Design review of a minibinder against a Corynebacterium AMIN-like protein

The target is an AMIN-like domain-containing (lipo)protein from Corynebacterium, possibly a single domain of it.

Target sequence: MIPIGMIVGNYDDYDQVTINFAGTNTPEWTAEYIDNPTQQGSGRPIKYDGDHALNLYIKNVAMPFEVGRDDPNLSPVPGIGSAVSEVRSGGTFEGQAQFVIGLKDSKHPYKVHTEQNPTRLIIDVQH

Starting binder sequence: MKVRFTPVEKRGDATNYLVEFFDDDGRPLGIVAMLPVPDEVTDADRFLLARLRSFGFDVSLLN

Computed backbone of the complex, before any changes:
């Protein structure tokens, strides 16, 4: 399973971040607010656009070459709603992918769930 | 569902495209993505539509 895309939506009561995957495994995830996120392994700071950062960690992720795929080359996606300022990849280290969701103003309440066909991880960030 | 592709920056051997989503009437859905297109690709629209369809979207170009 590898991440292949990021999508940001602005809805009536929440902004939505979607992480798209190639593969059929169910994503295993953890999420935590960390305002000064660092890259896994190197410990280098991850710059983001926003006042707060929601850090998302996804386990059991392969490198693209391990599954015969090109590097997805994930670029940051700007937010277009009142809660999410951007979403960016923090890279993959030892089978764990990191994403940083920059948030406007406050540490908004959020919910995370998964969908299949195709596999995706969905984060609803309340307004 | 309709989409608009806008080239926004070069990144290595690819160009990043902003992807904007619209309903069938051409109204903005408030949904965006950022997708790279390799420089060797000659038909960026076809490439991007195929990538979005792999995400499960049923999309065509906005006029």
């Amino acid at each position: 399973m590898i991440p292949i895309g990021m999508i940001v939506g602005n809805y009536d009561d929440y902004d939505q971040v979607t992480i798209n995957f190639a593969g059929t495994n169910t994503p295993e995830w953890t999420a935590e607010y960390i305002d000064n996120p660092t890259q896994q392994g190197s410990g280098r700071p991850i710059k983001y656009d926003g006042d707060h950062a929601l850090n998302l960690y996804i386990k059991n992720v392969a490198m693209p070459f391990e599954v015969g795929r090109d590097d997805p080359n994930l670029s940051p996606v700007p937010g277009i709603g009142s809660a999410v300022s951007e979403v960016r990849s923090g890279g993959t280290f030892e089978g764990q992918a990191q994403f940083v969701i920059g948030l406007k103003d406050s540490k908004h309440p959020y919910k995370v769930h998964t969908e299949q066909n195709p596999t995706r991880l969905i984060i609803d960030v309340q307004h | 569902m309709k989409v608009r592709f806008t080239p926004v920056e070069k990144r290595g051997d690819a160009t990043n495209y902003l992807v904007e989503f619209f309903d069938d009437d051409g109204r903005p859905l408030g949904i965006v993505a950022m997708l790279p297109v390799p420089d060797e690709v000659t038909d960026a629209d076809r490439f991007l539509l195929a990538r979005l369809r792999s995400f499960g979207f049923d999309v065509s170009l906005l006029n």

Every structure and every statement about binding here comes from computation, and none has been measured.

The first round makes G30P in a binder loop, where the glycine forms a backbone hydrogen bond with target N10. Scoring G30P suggests much better binding than the starting design. The proline keeps that bond and rests against target Y11, while binder I31 gains contact with target I7 and binder M34 with target S75. Proline restricts the backbone, which may hold the adjoining third strand ready to pair with the target. This variant becomes the reference.

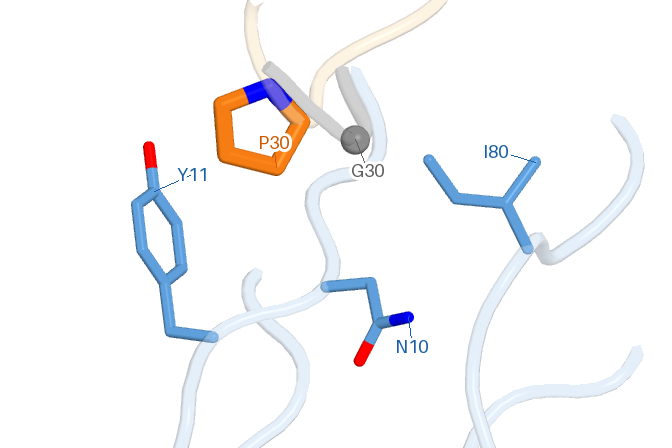
G30P is shown with target N10, Y11 and I80, with the old side chain in gray, the new one in orange and target residues in blue. The close-ups each come from a single predicted structure, whose polar contacts are dashed; a bond that most other predictions lack is treated as absent in the text.

Round 2 tries F57S at a binder loop residue that lies against target I7. Relative to the reference, F57S seems to leave predicted complex formation about the same. Serine makes no lasting contact, and binder F55 loses touch with target N20, so these contacts appear dispensable. The reference keeps F57.

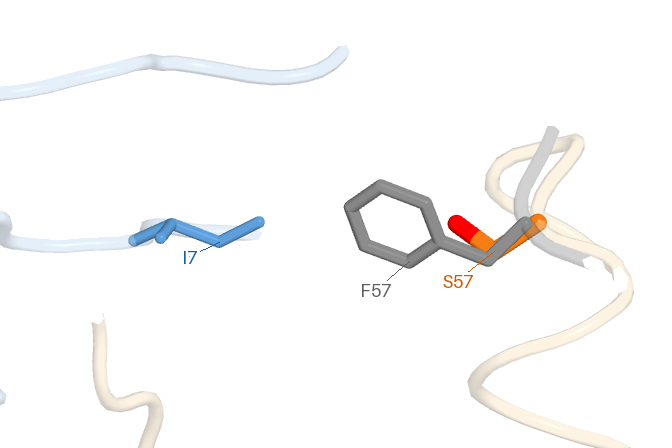
F57S is shown with target I7.

Round 3 makes P36K in the binder's third strand, where the proline sits against target N73. For the P36K variant, predicted binding probably persists unchanged. Lysine keeps the contact and adds a hydrogen bond to N73, but such a bond may do little more than replace one to water. The substitution is not kept.

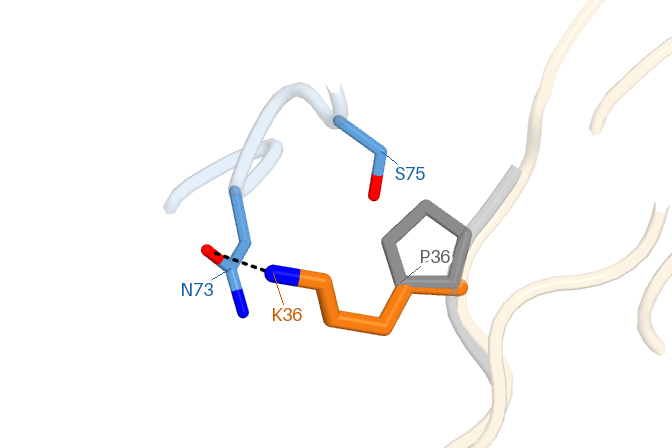
P36K is shown with target N73 and S75.

Round 4 tests A33V, also in the third strand, where the alanine only grazes target M6, I7 and V77. Scoring A33V suggests much poorer binding. Valine does pack against target I7, so the new contact does not explain the loss. One possibility is that a branched side chain is too bulky where the two backbones must lie close together. A33 stays.

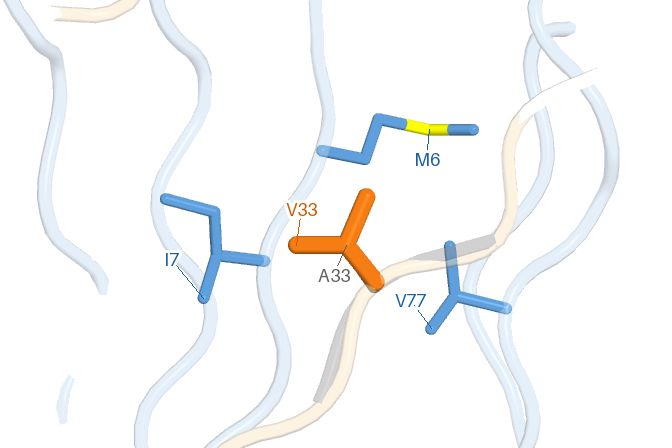
A33V is shown with target M6, I7 and V77.

Round 5 makes I31A, shortening a side chain on the same strand that packs against target I7 and G9. Compared with the reference, I31A seems to have little effect on predicted complex formation. Alanine only brushes target I7, V8, G9, Y11 and I80, but binder F21 now reaches target I7 and may make up for the missing bulk. The reference retains I31.

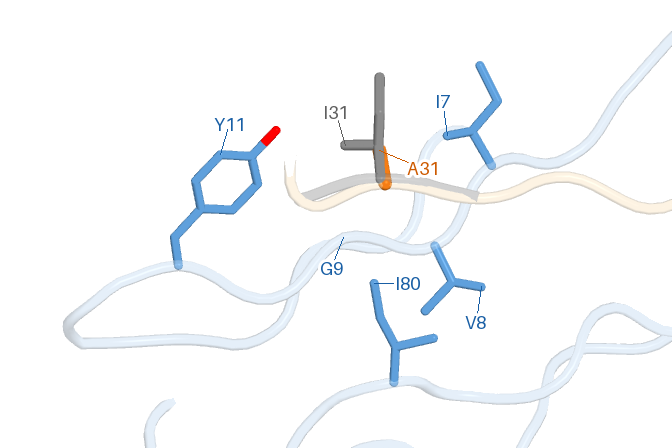
I31A is shown with target I7, V8, G9, Y11 and I80.

Round 6 tries A14S in the binder's second strand, at a residue with no consistent target contact. For this variant, binding is expected to stay about the same. Serine just reaches target N73, and its hydroxyl apparently finds no useful partner. It is not carried forward.

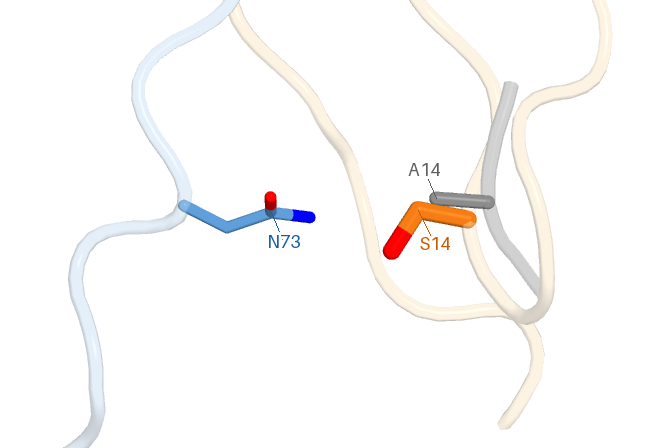
A14S is shown with target N73.

Round 7 makes L18F further along the second strand, where the leucine also has no consistent contact with the target. Scoring L18F suggests much better binding. Phenylalanine packs on target P78, and an aromatic face against a proline ring is often a favorable pairing. The surroundings shift too: binder E9 hydrogen bonds to target S75, binder A14 meets target N73, and binder N16 bonds to the N73 backbone. Contacts from binder P30, I31 and M34 to target Y11, G9 and P78, respectively, are lost. The larger ring plausibly fills a gap and settles the binder against this target loop. G30P/L18F becomes the reference.

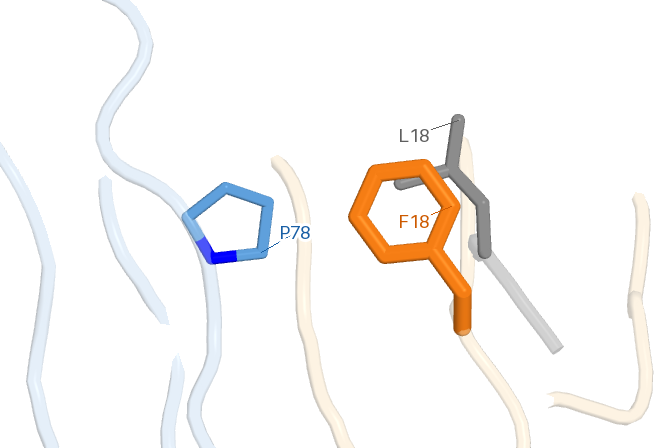
L18F is shown with target P78.

Round 8 tests E9V in the binder's first strand, where the glutamate hydrogen bonds to target S75. Relative to the new reference, E9V is predicted to disfavor complex formation. Valine scarcely reaches S75, and binder R11 also stops packing on that serine. A short nonpolar side chain cannot accept the hydrogen bond, which likely accounts for the decline. E9 stays.

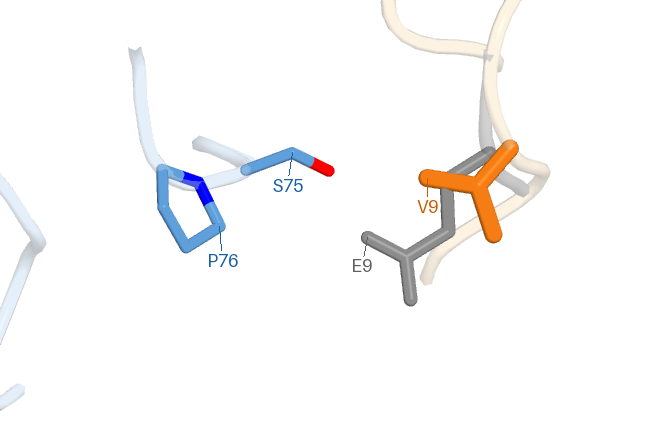
E9V is shown with target S75 and P76.

Round 9 makes R51Q in the binder's helix, where the arginine lies against target I4. For the R51Q variant, predicted binding is essentially unchanged. Glutamine makes only a glancing contact with I4. Elsewhere, binder R11 trades packing on target S75 for hydrogen bonds to target N73, binder V32 meets target V77, and the contacts that binder A14 and N16 had gained with N73 disappear. The arginine seems to contribute little, and the network around N73 can apparently rearrange at little cost. The reference is unchanged.

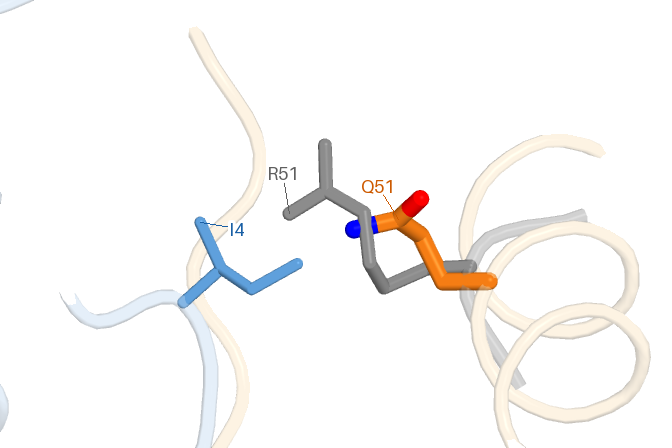
R51Q is shown with target I4.

Round 10 tries R11L in the first strand, where the arginine forms a salt bridge with target D71 and packs against D71, N73 and S75. Scoring R11L suggests poorer binding. Leucine only skims target S75, the salt bridge is gone, and binder E9 loses its bond to that serine. New packing by binder P30, I31 and M34 does not compensate. This polar target loop probably suits a long, positively charged side chain, and R11 is retained.

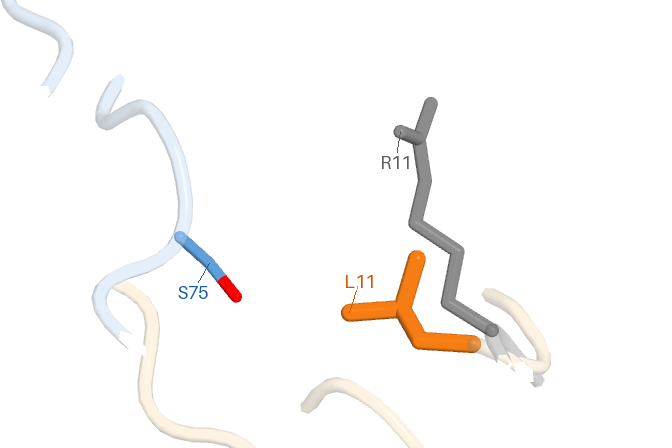
R11L is shown with target S75, with the old binder overlaid on the new pose.

Round 11 makes F55T in the helix, where the phenylalanine covers target I4 and N20. Against the reference, F55T seems to disfavor complex formation in the prediction. Threonine still touches I4 but no longer reaches N20. Binder E9 also loses its bond to target S75, while binder R11 gains bonds to target N73 and S75. Since the N20 contact vanished without penalty in round 2, the likelier cause is less nonpolar surface covering the target around I4. F55 stays.

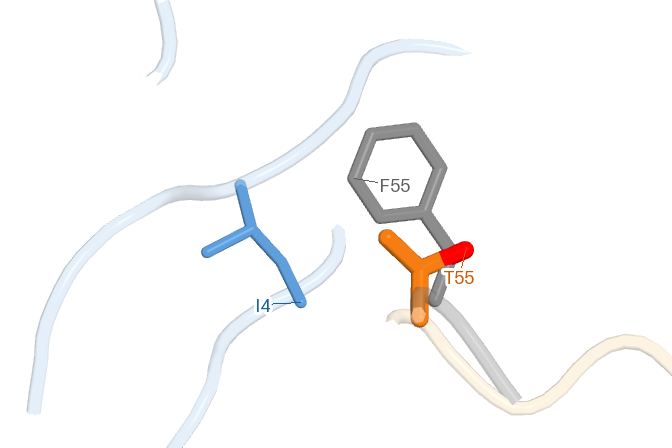
F55T is shown with target I4, with the old binder overlaid on the new pose.

Round 12 tests M34L in the third strand, where the methionine makes a backbone hydrogen bond with target M6 and packs against target S75 and V77. For the M34L variant, predicted binding deteriorates sharply. Leucine keeps the S75 contact but loses both V77 and the bond to M6, and binder N16 no longer packs on target L74. The slim, flexible methionine probably fits between the target's strand and loop in a way that branched leucine cannot without disturbing the strand pairing. The reference keeps M34.

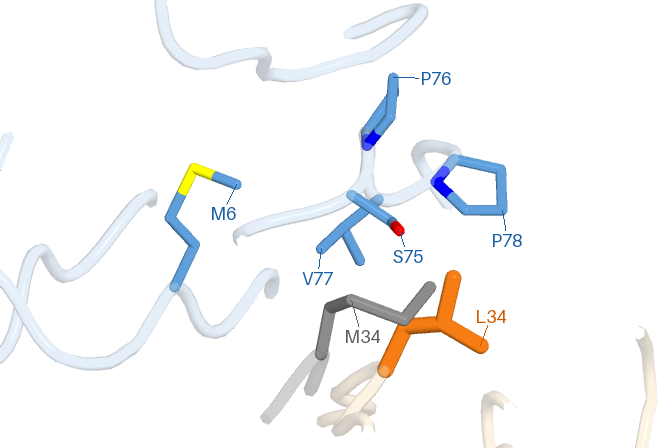
M34L is shown with target M6, S75, P76, V77 and P78.

Round 13 makes P30W in the binder loop, where the proline now both packs on target N10 and bonds to its backbone. Scoring P30W suggests poorer binding. Tryptophan preserves the backbone bond but, despite its size, does not pack on N10. Binder E9 loses its bond to target S75, while binder F55 extends onto target G5 and I7. Bulk seems a poor substitute for proline's compact, constrained ring, and P30 remains.

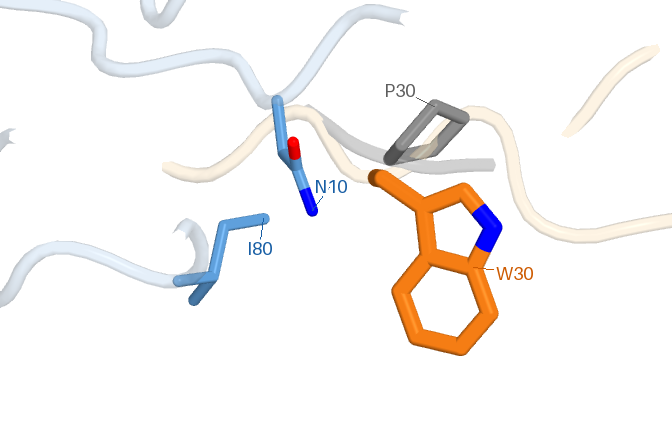
P30W is shown with target N10 and I80.

Round 14 tries E9D, shortening the binder side chain that bonds to target S75 while keeping its charge. Relative to the reference, E9D is expected to disfavor complex formation. Aspartate has no lasting contact with the target, and binder N16 loses its contacts with target L74 and the N73 backbone. Together with E9V, this suggests that the position needs both a hydrogen bond acceptor and the length to deliver it. E9 is kept.

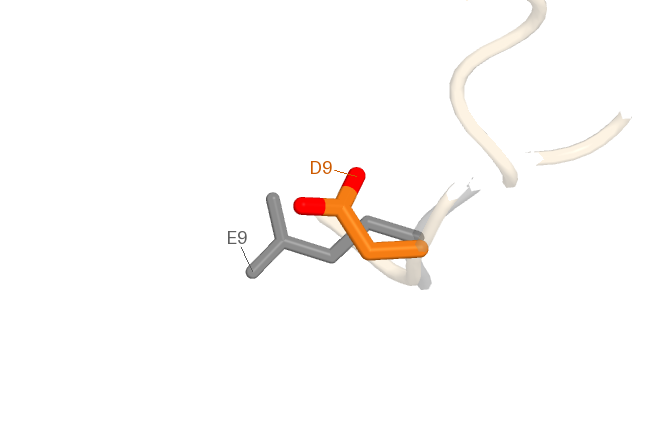
E9D is shown with the old binder overlaid on the new pose and no target residue near enough to draw.

Round 15 makes P30G, putting the original glycine in place of the proline that contacts target N10, now with F18 present. For this variant, predicted binding deteriorates greatly. The backbone bond to N10 survives, but the packing on it goes, as does the packing of binder R11 on target N73 and S75. Proline therefore still appears to matter alongside F18. All three residues tried here make the same backbone bond, so the differences plausibly reflect loop rigidity, with flexible glycine faring worst. P30 stays.

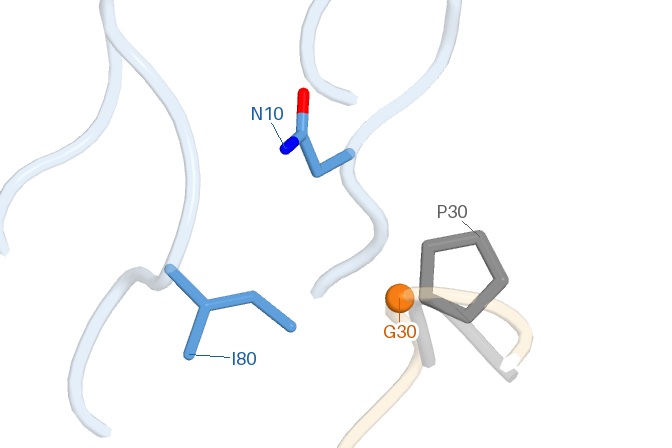
P30G is shown with target N10 and I80.

Round 16 tests F18Y, adding a hydroxyl to the binder ring that packs on target P78. Scoring F18Y suggests much poorer binding. Tyrosine only brushes target P78 and I80, and the contacts that binder E9, A14 and N16 gained in round 7 are lost. The hydroxyl may be too bulky or too polar for this nonpolar patch, displacing the ring. With leucine apparently too small to reach, the fit looks narrow. The reference retains F18.

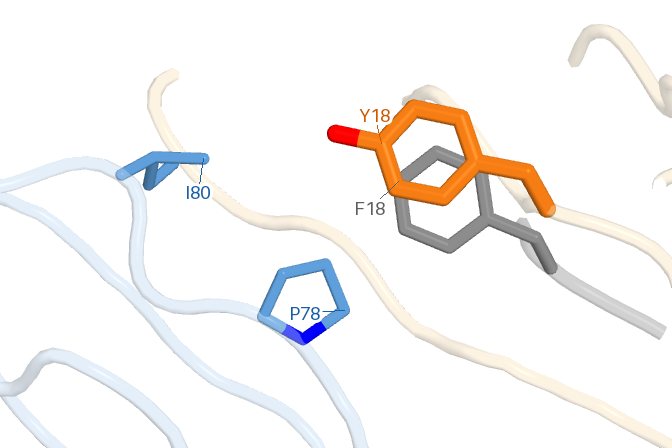
F18Y is shown with target P78 and I80.

Round 17 makes D13L in a binder loop, where the aspartate lightly touches target N73. Compared with the reference, D13L seems to leave predicted complex formation unaffected. Leucine makes no consistent contact, suggesting that the position lies outside the useful interface. The substitution is not kept.

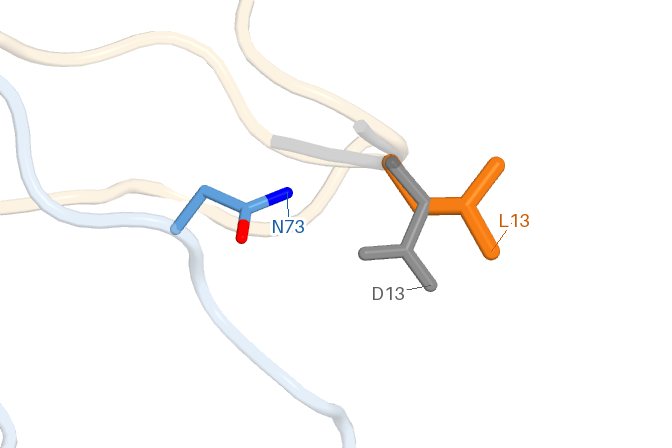
D13L is shown with target N73.

The best design overall is G30P/L18F, which has a confidently modelled interface and is predicted to bind far better than the starting design.

Final binder sequence: MKVRFTPVEKRGDATNYFVEFFDDDGRPLPIVAMLPVPDEVTDADRFLLARLRSFGFDVSLLN

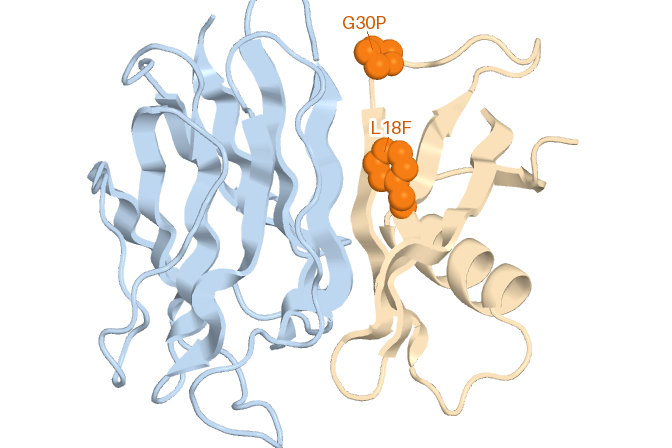
The final complex is shown with the target in pale blue, the binder in pale orange and the side chains that differ from the start as orange spheres.

For this target, the predictions favor a binder that pairs backbone to backbone with the target strand, with binder P30, V32 and M34 bonding to target N10, V8 and M6. Along that stretch they favor proline at binder position 30, a small residue at 33, and an unbranched methionine at 34 reaching target S75 and V77. On the target loop, they favor phenylalanine at binder position 18 against target P78, glutamate at 9 reaching target S75, and arginine at 11 pairing with target D71. Binder N16 also bonds to target N73 and S75, though it and V32 are never varied. In the helix, a large nonpolar side chain at binder position 55 is preferred over target I4.

The predictions argue against glycine or tryptophan at binder position 30, valine at 33, leucine at 34, leucine or tyrosine at 18, shorter side chains at 9 or 11, and threonine at 55. Binder positions 13, 14, 31, 36, 51 and 57 each tolerate the one substitution tried, although 14 is tested, like 31, 36 and 57, only before F18 is introduced. An added contact is not enough to improve predicted binding here, and the modelled gains seem to come from a constrained backbone and a closely fitting side chain.